# Reading side-chain replacements in a minibinder for MraZ

A protein surface that mixes charged and oily groups poses an awkward problem. A binder gains by covering nonpolar side chains, but pays for every polar group it pulls out of water without supplying a partner. Here that surface belongs to the transcriptional regulator MraZ from Alphaproteobacteria, and the binder is an 82-residue minibinder that presents two helices to it.

Target sequence: MAERGNYFGNGLQLVDDKGRVAIPATLRATLERNCNAEPGSKIARQFIISAHSRAPCILAYDFDQGEARVREAEARAAALSEDRAVDADNMIRDAAMGADYYQYDSSGRFILSGFPRFHANIGKHALFVGAGKEIEIWDPATLLSYDGASPRLVSLCKFLLAEKGIAL

Starting binder: HLSEDERASLREQLAQIEQMIQKLARKLAAVRAAAADDDDDDDDDDDPSDDSGAIREIMAWIQKRLELLRRLRARIRRALSQ

Co-folded model of the target and the binder:
């Protein structure tokens, strides 16, 4: 019987000039809970980041979910017809190459940089949103201008910006 | 039967896959070396094997990605050899 937690909760976080950003406490607790390691150990603070394949956001999750995502991509690629071979290869390549692991420090902060940050256009603020199997990380301005964004997520983003007195 | 543009695209993809295979193989070796080392958190002390599940999950994740990339590499190499 697995004691896996679902990711829920949210937080609008400041990204400092070195790219450090804090994982909201509820989401960090779920990352640690889903890590199969001693609480508080160094390995318990490791997790995976990948760029979302379609949306301009970052995904974050534990290693068990990471393996599940690779297996799911493999299954989807295998289900495609032979005339979709390029699409199948792209699914495999994205799943196998599009993620890396990160770690947060004892204060719950990690360095957000490189391709995931570029892909999501993360500036001075990052919106963390629990999405069940994973965490989504958005730049507020990018989210508000993204045609594919859910109305509820847009509304949450606007509420949190107003609550903190942030003008984009 | 592949165009010059298609062959160039496959060669670029192959180069990227080779770089990632090398990166992942190095990461896997580092994780294996850490697992063979009795290197654990002094504060918890009792059972260094308590982190073994997380280490196995990290290794399994890297190994599955390597498996898939090696298959894709082989497929691209065959396409380019024709």
């Amino acid at each position: 019987m697995a004691e896996r937690g679902n990711y829920f909760g949210n937080g609008l976080q400041l990204v400092d000039d070195k790219g450090r950003v804090a994982i909201p406490a509820t989401l960090r607790a779920t990352l640690e809970r889903n890590c199969n390691a001693e609480p508080g150990s160094k390995i318990a603070r490791q997790f995976i980041i990948s760029a979302h394949s379609r949306a301009p956001c970052i995904l974050a999750y534990d290693f068990d979910q990471g393996e599940a995502r690779v297996r799911e991509a493999e299954a989807r690629a295998a289900a495609l017809s032979e005339d979709r071979a390029v699409d199948a290869d792209n699914m495999i390549r994205d799943a196998a190459m599009g993620a890396d692991y990160y770690q947060y420090d004892s204060s719950g902060r990690f360095i957000l940089s490189g391709f995931p940050r570029f892909h999501a256009n993360i500036g001075k603020h990052a919106l963390f949103v629990g999405a069940g199997k994973e965490i989504e990380i958005w730049d507020p301005a990018t989210l508000l201008s993204y045609d594919g964004a859910s109305p509820r997520l847009v509304s949450l983003c606007k509420f949190l910006l107003a609550e903190k007195g942030i003008a984009l | 039967h592949l165009s010059e543009d298609e062959r160039a695209s496959l060669r670029e993809q192959l180069a990227q896959i080779e770089q990632m295979i090398q990166k992942l193989a190095r990461k896997l070796a580092a994780v294996r070396a850490a697992a063979a080392d009795d290197d654990d958190d002094d504060d918890d002390d009792d059972d260094p094997s308590d982190d073994s599940g997380a280490i196995r999950e990290i290794m399994a994740w890297i190994q599955k990605r390597l498996e898939l990339l090696r298959r894709l590499r082989a497929r691209i190499r065959r396409a380019l050899s024709q």

All structures and binding effects described here come from computation, not experiment. Each candidate is made from the current lead, initially the starting binder, and its replacements are carried forward only if it is predicted to be better.

## Q13S + M20L

Is Q13S + M20L predicted to bind better than the starting design? No, far worse. In the binder's first helix, Gln13 hydrogen-bonds to target Arg93 and Met20 rests against target Met97. Serine has less reach and leucine is branched and less adaptable, so either could spoil the fit. The candidate cannot be placed reliably on the target, leaving the cause open.

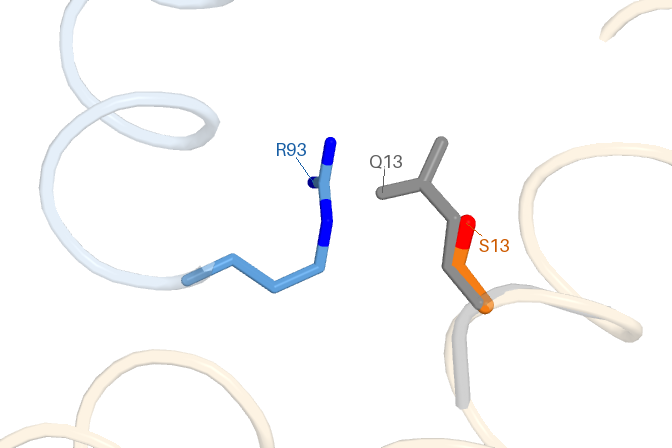
Q13S near target Arg93, with the variant laid onto the earlier design's pose: old side chain gray, new one orange, target residues blue. Only one of the repeated predictions is pictured each time, with dashes for its possible hydrogen bonds; the description keeps to bonds found in a majority of the models.

## D51S + R65E

How would you characterise the predicted effect of D51S + R65E? Strongly unfavourable. In the second helix, binder Asp51 hydrogen-bonds to the backbone of target Glu38, and binder Arg65 to that of target Ala96 and Ala99. No trustworthy binding arrangement emerges afterwards. Glutamate cannot donate hydrogen bonds as arginine does, a plausible cost, though Ser51 may contribute.

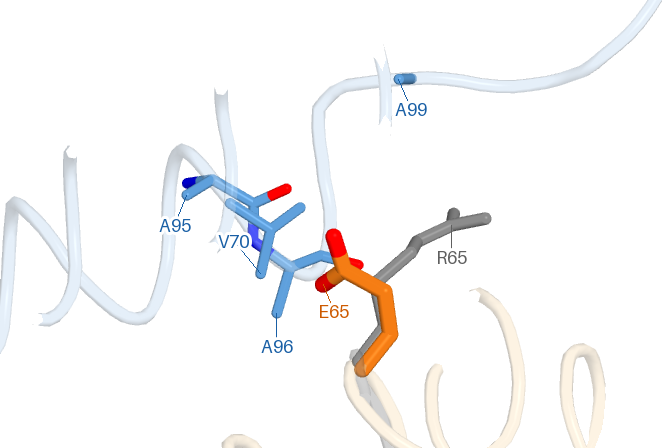
R65E near target Ala96 and Ala99, with the variant laid onto the earlier design's pose.

## I17L + D44E

What is I17L + D44E likely to do to binding? It is predicted to diminish it greatly. Binder Ile17, in the first helix, only grazes target Met97, while binder Asp44 sits in a loop with no lasting target contact. The candidate's position becomes uncertain, and the contacts do not explain why such conservative replacements cost so much.

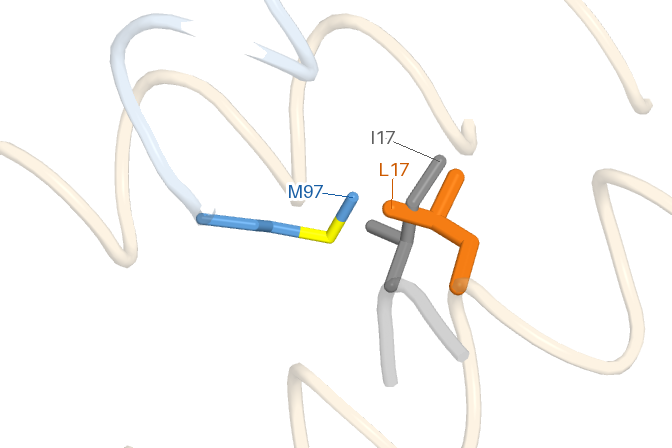
I17L beside target Met97.

## D51Y + L69Q

Does D51Y + L69Q compromise recognition? Yes, severely in the prediction, which finds no dependable placement. Binder Asp51 lies against target Ile43 as well as bonding to the Glu38 backbone, and tyrosine may be too bulky there. Binder Leu69 covers target Ala96 and Met97, nonpolar neighbours that probably suit glutamine poorly. Either replacement could be responsible.

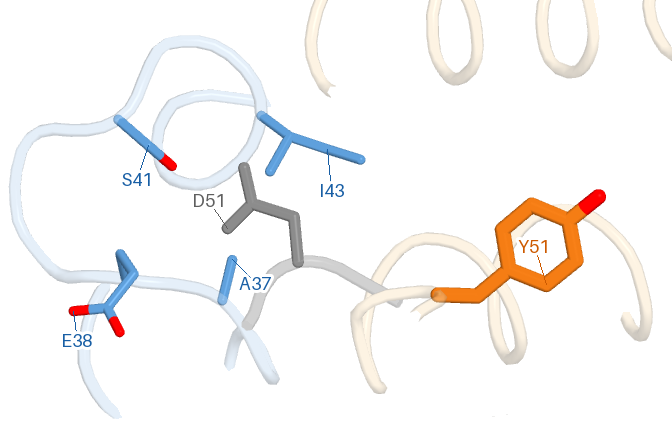
D51Y near target Glu38 and Ile43, with the variant laid onto the earlier design's pose.

## E57K + A60R

What happens to binding with E57K + A60R? It is predicted to go up. Binder Glu57 lies against target Asn36, close to the like charge of target Asp64, whereas Lys57 forms a salt bridge with Asp64. One helical turn along, binder Ala60 hardly reaches target Glu67, but Arg60 bridges to both Asp64 and Glu67.

Matching this acidic patch with positive charge probably outweighs the loss of binder Asp50's contact with target Glu38 and binder Ala54's with target Ile43. The pair shares the credit, and this candidate becomes the current lead.

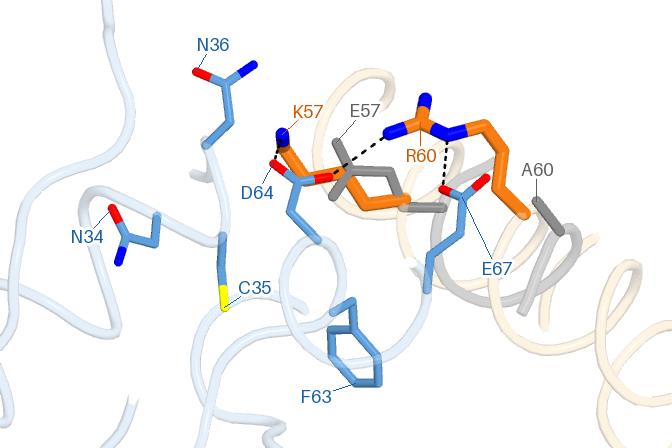
E57K + A60R with target Asn36, Asp64 and Glu67.

## A54K + L68K

Is A54K + L68K expected to bind more tightly than the current lead? No, much less tightly, with no convincing placement. Binder Ala54 sits against Ala37 in a target loop, and binder Leu68 against target Val70, Glu74 and Ile92. Lysine may crowd the first position or bring charge onto nonpolar surface at the second, despite the nearby glutamate.

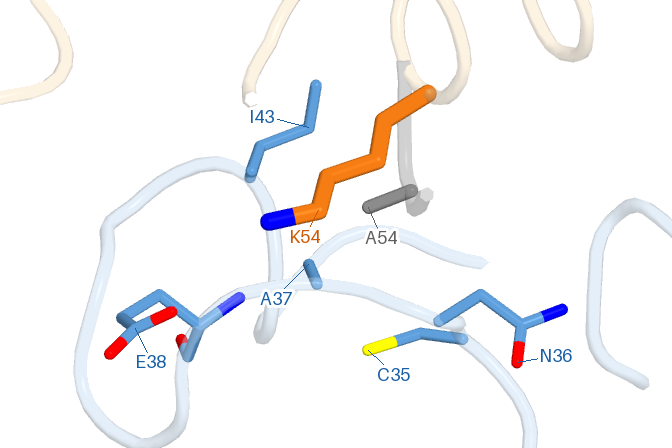
A54K near target Asn36, Ala37 and Glu38.

## D50V + R60Y

Does D50V + R60Y make a better binder? No, a poorer one is predicted. Binder Asp50 only brushes target Glu38, and Val50 finds contact with target Ala37. Binder Tyr60, however, scarcely meets target Glu67 and gives up arginine's salt bridges to it and to Asp64. That lost charge pairing is the likelier cause.

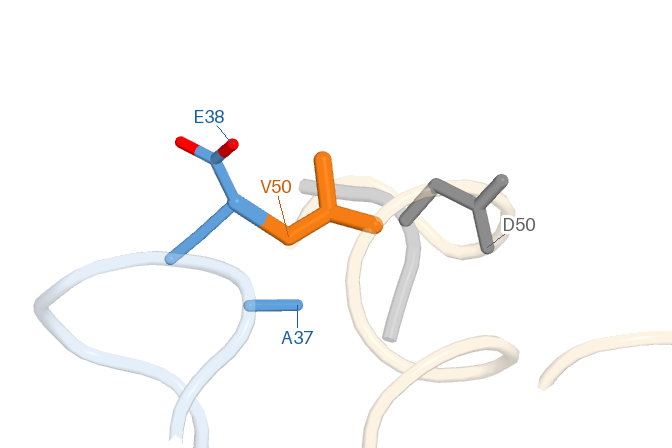
D50V beside target Ala37 and Glu38.

## I55P + L72K

What is the computed effect of I55P + L72K? Binding suffers badly. Binder Pro55 keeps isoleucine's contact with target Ile43, but proline lacks the backbone NH that a helix uses. Binder Leu72 lies across target Asp89 and Arg93, where lysine gains a salt bridge to the former but faces the latter's positive charge. Helix strain, repulsion or both may be at work.

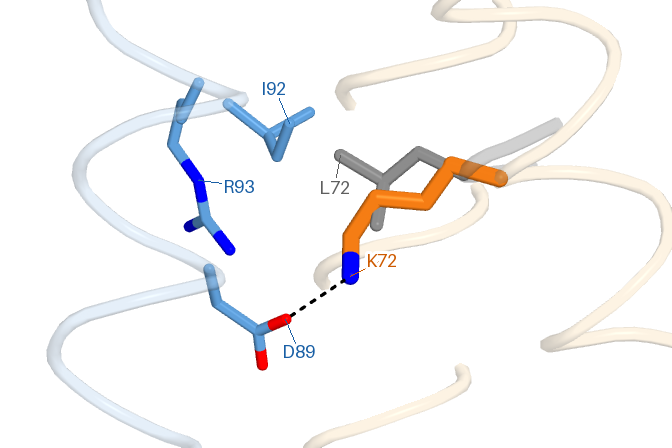
L72K with target Asp89, Ile92 and Arg93.

## K57F + K64M

What should K57F + K64M do to binding? Diminish it, according to the prediction. Binder Phe57 rests on target Asn36 instead of pairing with Asp64, and binder Arg60 loses its bridge to Asp64 too. Binder Met64 keeps contact with target Val70 and Arg71 and adds Glu67, but forfeits lysine's bridge to Glu74. The new packing apparently cannot repay the lost charge pairs.

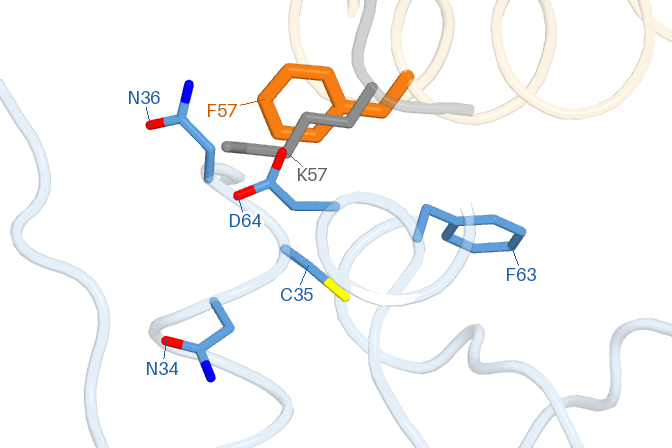
K57F near target Asn36, Phe63 and Asp64.

## Q16Y + L68P

Is recognition compromised by Q16Y + L68P? Yes, the predicted loss is large. Binder Tyr16 makes fuller contact with target Met97 than glutamine does. Binder Pro68 still touches target Glu74 and Ile92 but loses leucine's contact with Val70. Proline probably also distorts the second helix, which supplies most of the interface.

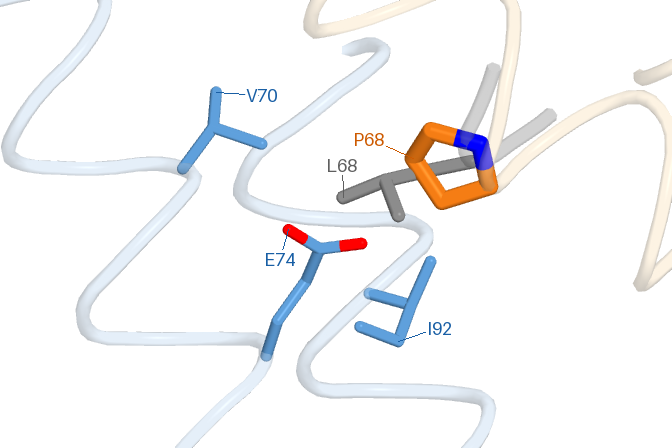
L68P with target Val70, Glu74 and Ile92.

## I17G + R71N

Where does binding go with I17G + R71N? It is predicted to stay about where it is, so the current lead stands. Binder Gly17 gives up a faint contact with target Met97, and binder Asn71 loses arginine's salt bridge to target Glu74. These interactions may be dispensable, or offset by new contacts between binder Gln13 and target Arg93 and between binder Arg65 and target Val70.

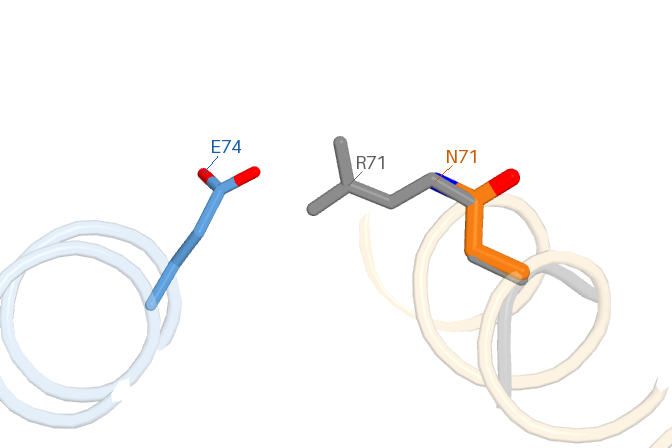
R71N near target Glu74.

## D50P + R60K

Would D50P + R60K hold the target more tightly? No, about as tightly in the prediction, and it is not kept. Binder Pro50 sits more fully against target Glu38 than aspartate does, near the start of the second helix, where proline is more easily tolerated. Binder Lys60 loses the bridge to target Asp64 but retains the one to Glu67, suggesting that either basic residue can serve.

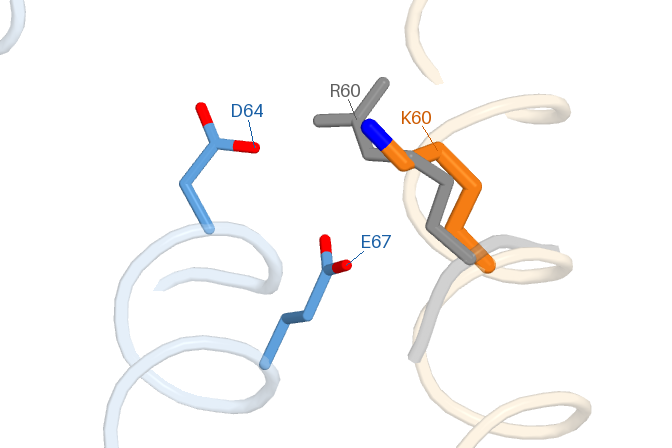
R60K with target Asp64 and Glu67.

## M20H + I62G

Is M20H + I62G a better binder than the current lead? Yes, it is predicted to be. Binder His20 lies against target Met97 just as methionine does. Binder Ile62 presses its side chain against target Tyr101, whereas Gly62 hydrogen-bonds to that residue through its backbone. In the binder's first helix, Lys27 gains a hydrogen bond to target Gln46, and Val31 and Ala34 now reach target Ile43.

Glycine usually weakens a helix, but removing bulk may let this binder settle closer. Neither replacement is tested alone, and both pass into the new lead.

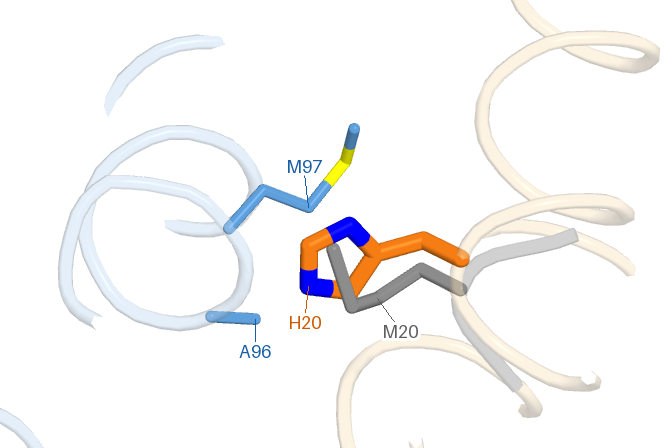
M20H beside target Ala96 and Met97.

## K57H + R65Y

How does K57H + R65Y affect predicted binding? Very unfavourably. Binder His57 only skims target Phe63 and Asp64, losing lysine's salt bridge. Binder Tyr65 preserves the hydrogen bonds to the backbone of target Ala96 and Ala99, yet the binder shifts, parting its His20 from target Met97 and its Val31 from target Ile43. Lost charge and a bulky ring may both contribute.

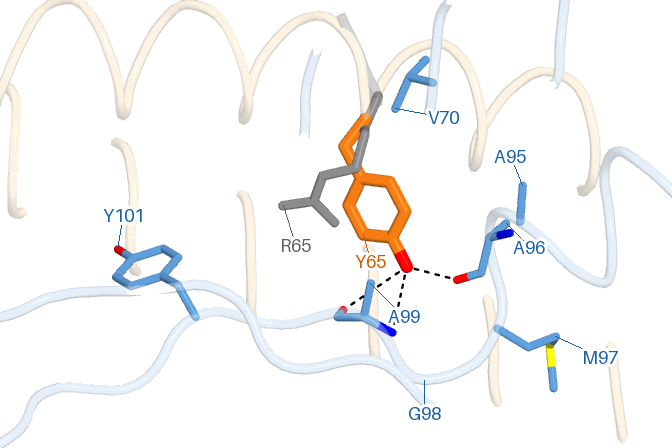
R65Y with target Val70, Ala96 and Ala99.

## K27Q + R65Q

What is K27Q + R65Q likely to do? Greatly diminish binding, the prediction says. At binder position 27, glutamine trades lysine's hydrogen bond to target Gln46 for bonds to Asp100 and Tyr101. Binder Gln65 still bonds to the backbone of target Ala96 but no longer to Ala99, and binder Ile58 loses hold of target Tyr101. The shorter, neutral glutamine may be unable to span arginine's site.

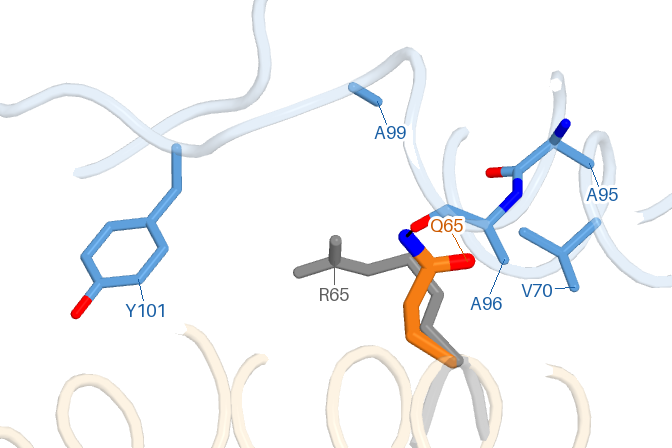
R65Q with target Ala96, Ala99 and Tyr101.

## K57E + I58L

Does K57E + I58L impair recognition? Yes, predicted recognition falls sharply. Binder Glu57 hydrogen-bonds to target Asn36 but loses lysine's contacts with Phe63 and Asp64. Binder Leu58 keeps target Gln46 and Phe63 while losing Tyr101, and the first helix releases target Ile43. The charge reversal fits the earlier results at position 57, though leucine's shape may matter too.

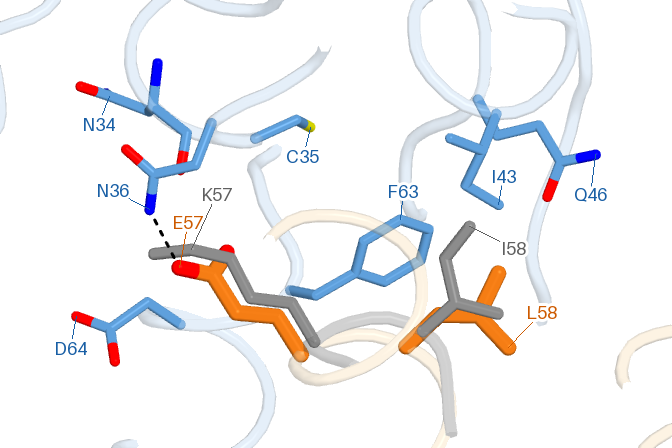
K57E + I58L near target Asn36, Gln46, Phe63 and Asp64.

## K27Q + K64L

What happens to binding with K27Q + K64L? It is expected to stay roughly put, so the current lead remains. Binder Gln27 hydrogen-bonds to target Asp100 instead of Gln46 and stays against Tyr101. Binder Leu64 touches target Glu67, giving up lysine's contact with Val70 and bridge to Glu74. Unless these effects cancel, both lysines are replaceable, which points to R65Q and K57F as the costlier halves of their earlier pairs.

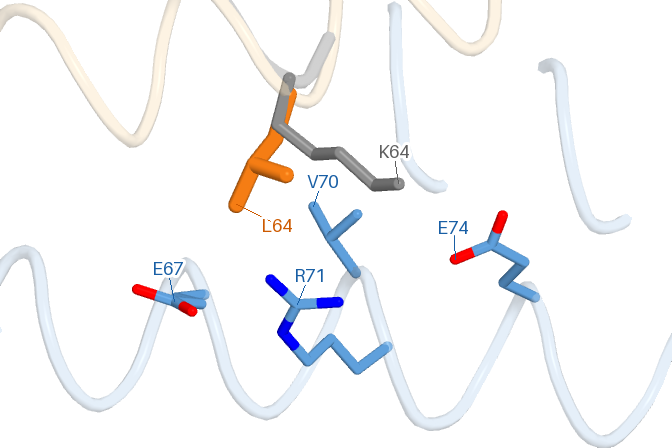
K64L near target Glu67, Val70 and Glu74.

## What MraZ wants from a binder

The best design carries M20H + E57K + A60R + I62G and is predicted to bind far better than the starting one.

Final binder: HLSEDERASLREQLAQIEQHIQKLARKLAAVRAAAADDDDDDDDDDDPSDDSGAIRKIMRWGQKRLELLRRLRARIRRALSQ

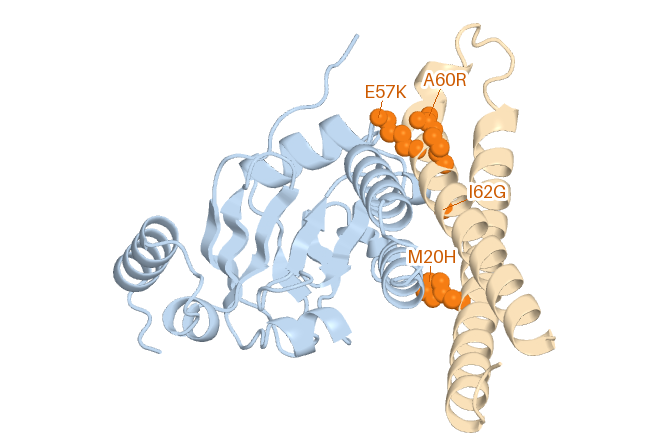
The final complex, with the target pale blue, the binder pale orange and the side chains that differ from the start as orange spheres.

Because the replacements come in pairs, preferences at single positions are inferences. The predictions favour positive charge opposite the target's Asp64 and Glu67, supplied by binder Lys57 and an arginine or lysine at 60. They also favour binder Arg65 against the backbone of target Ala96 and Ala99, since every candidate that replaces it fares far worse. The binder's salt bridges to target Glu74, from positions 64 and 71, appear less important.

The modelled core is largely nonpolar. Binder Trp61, never varied, nestles among target Ile48, Phe63 and Tyr101, with binder Ile58 alongside. Binder Leu68, Leu69 and Leu72 cover the target helix from Asp89 to Met97, and binder Val31, Ala34 and Ile55 meet target Ile43. Glycine at binder position 62, together with histidine at 20, is favoured over the original bulkier pairing with isoleucine and methionine.

The predictions argue against acidic or aromatic residues at binder position 57, polar or charged substitutes for those leucines, and proline within the body of the second helix.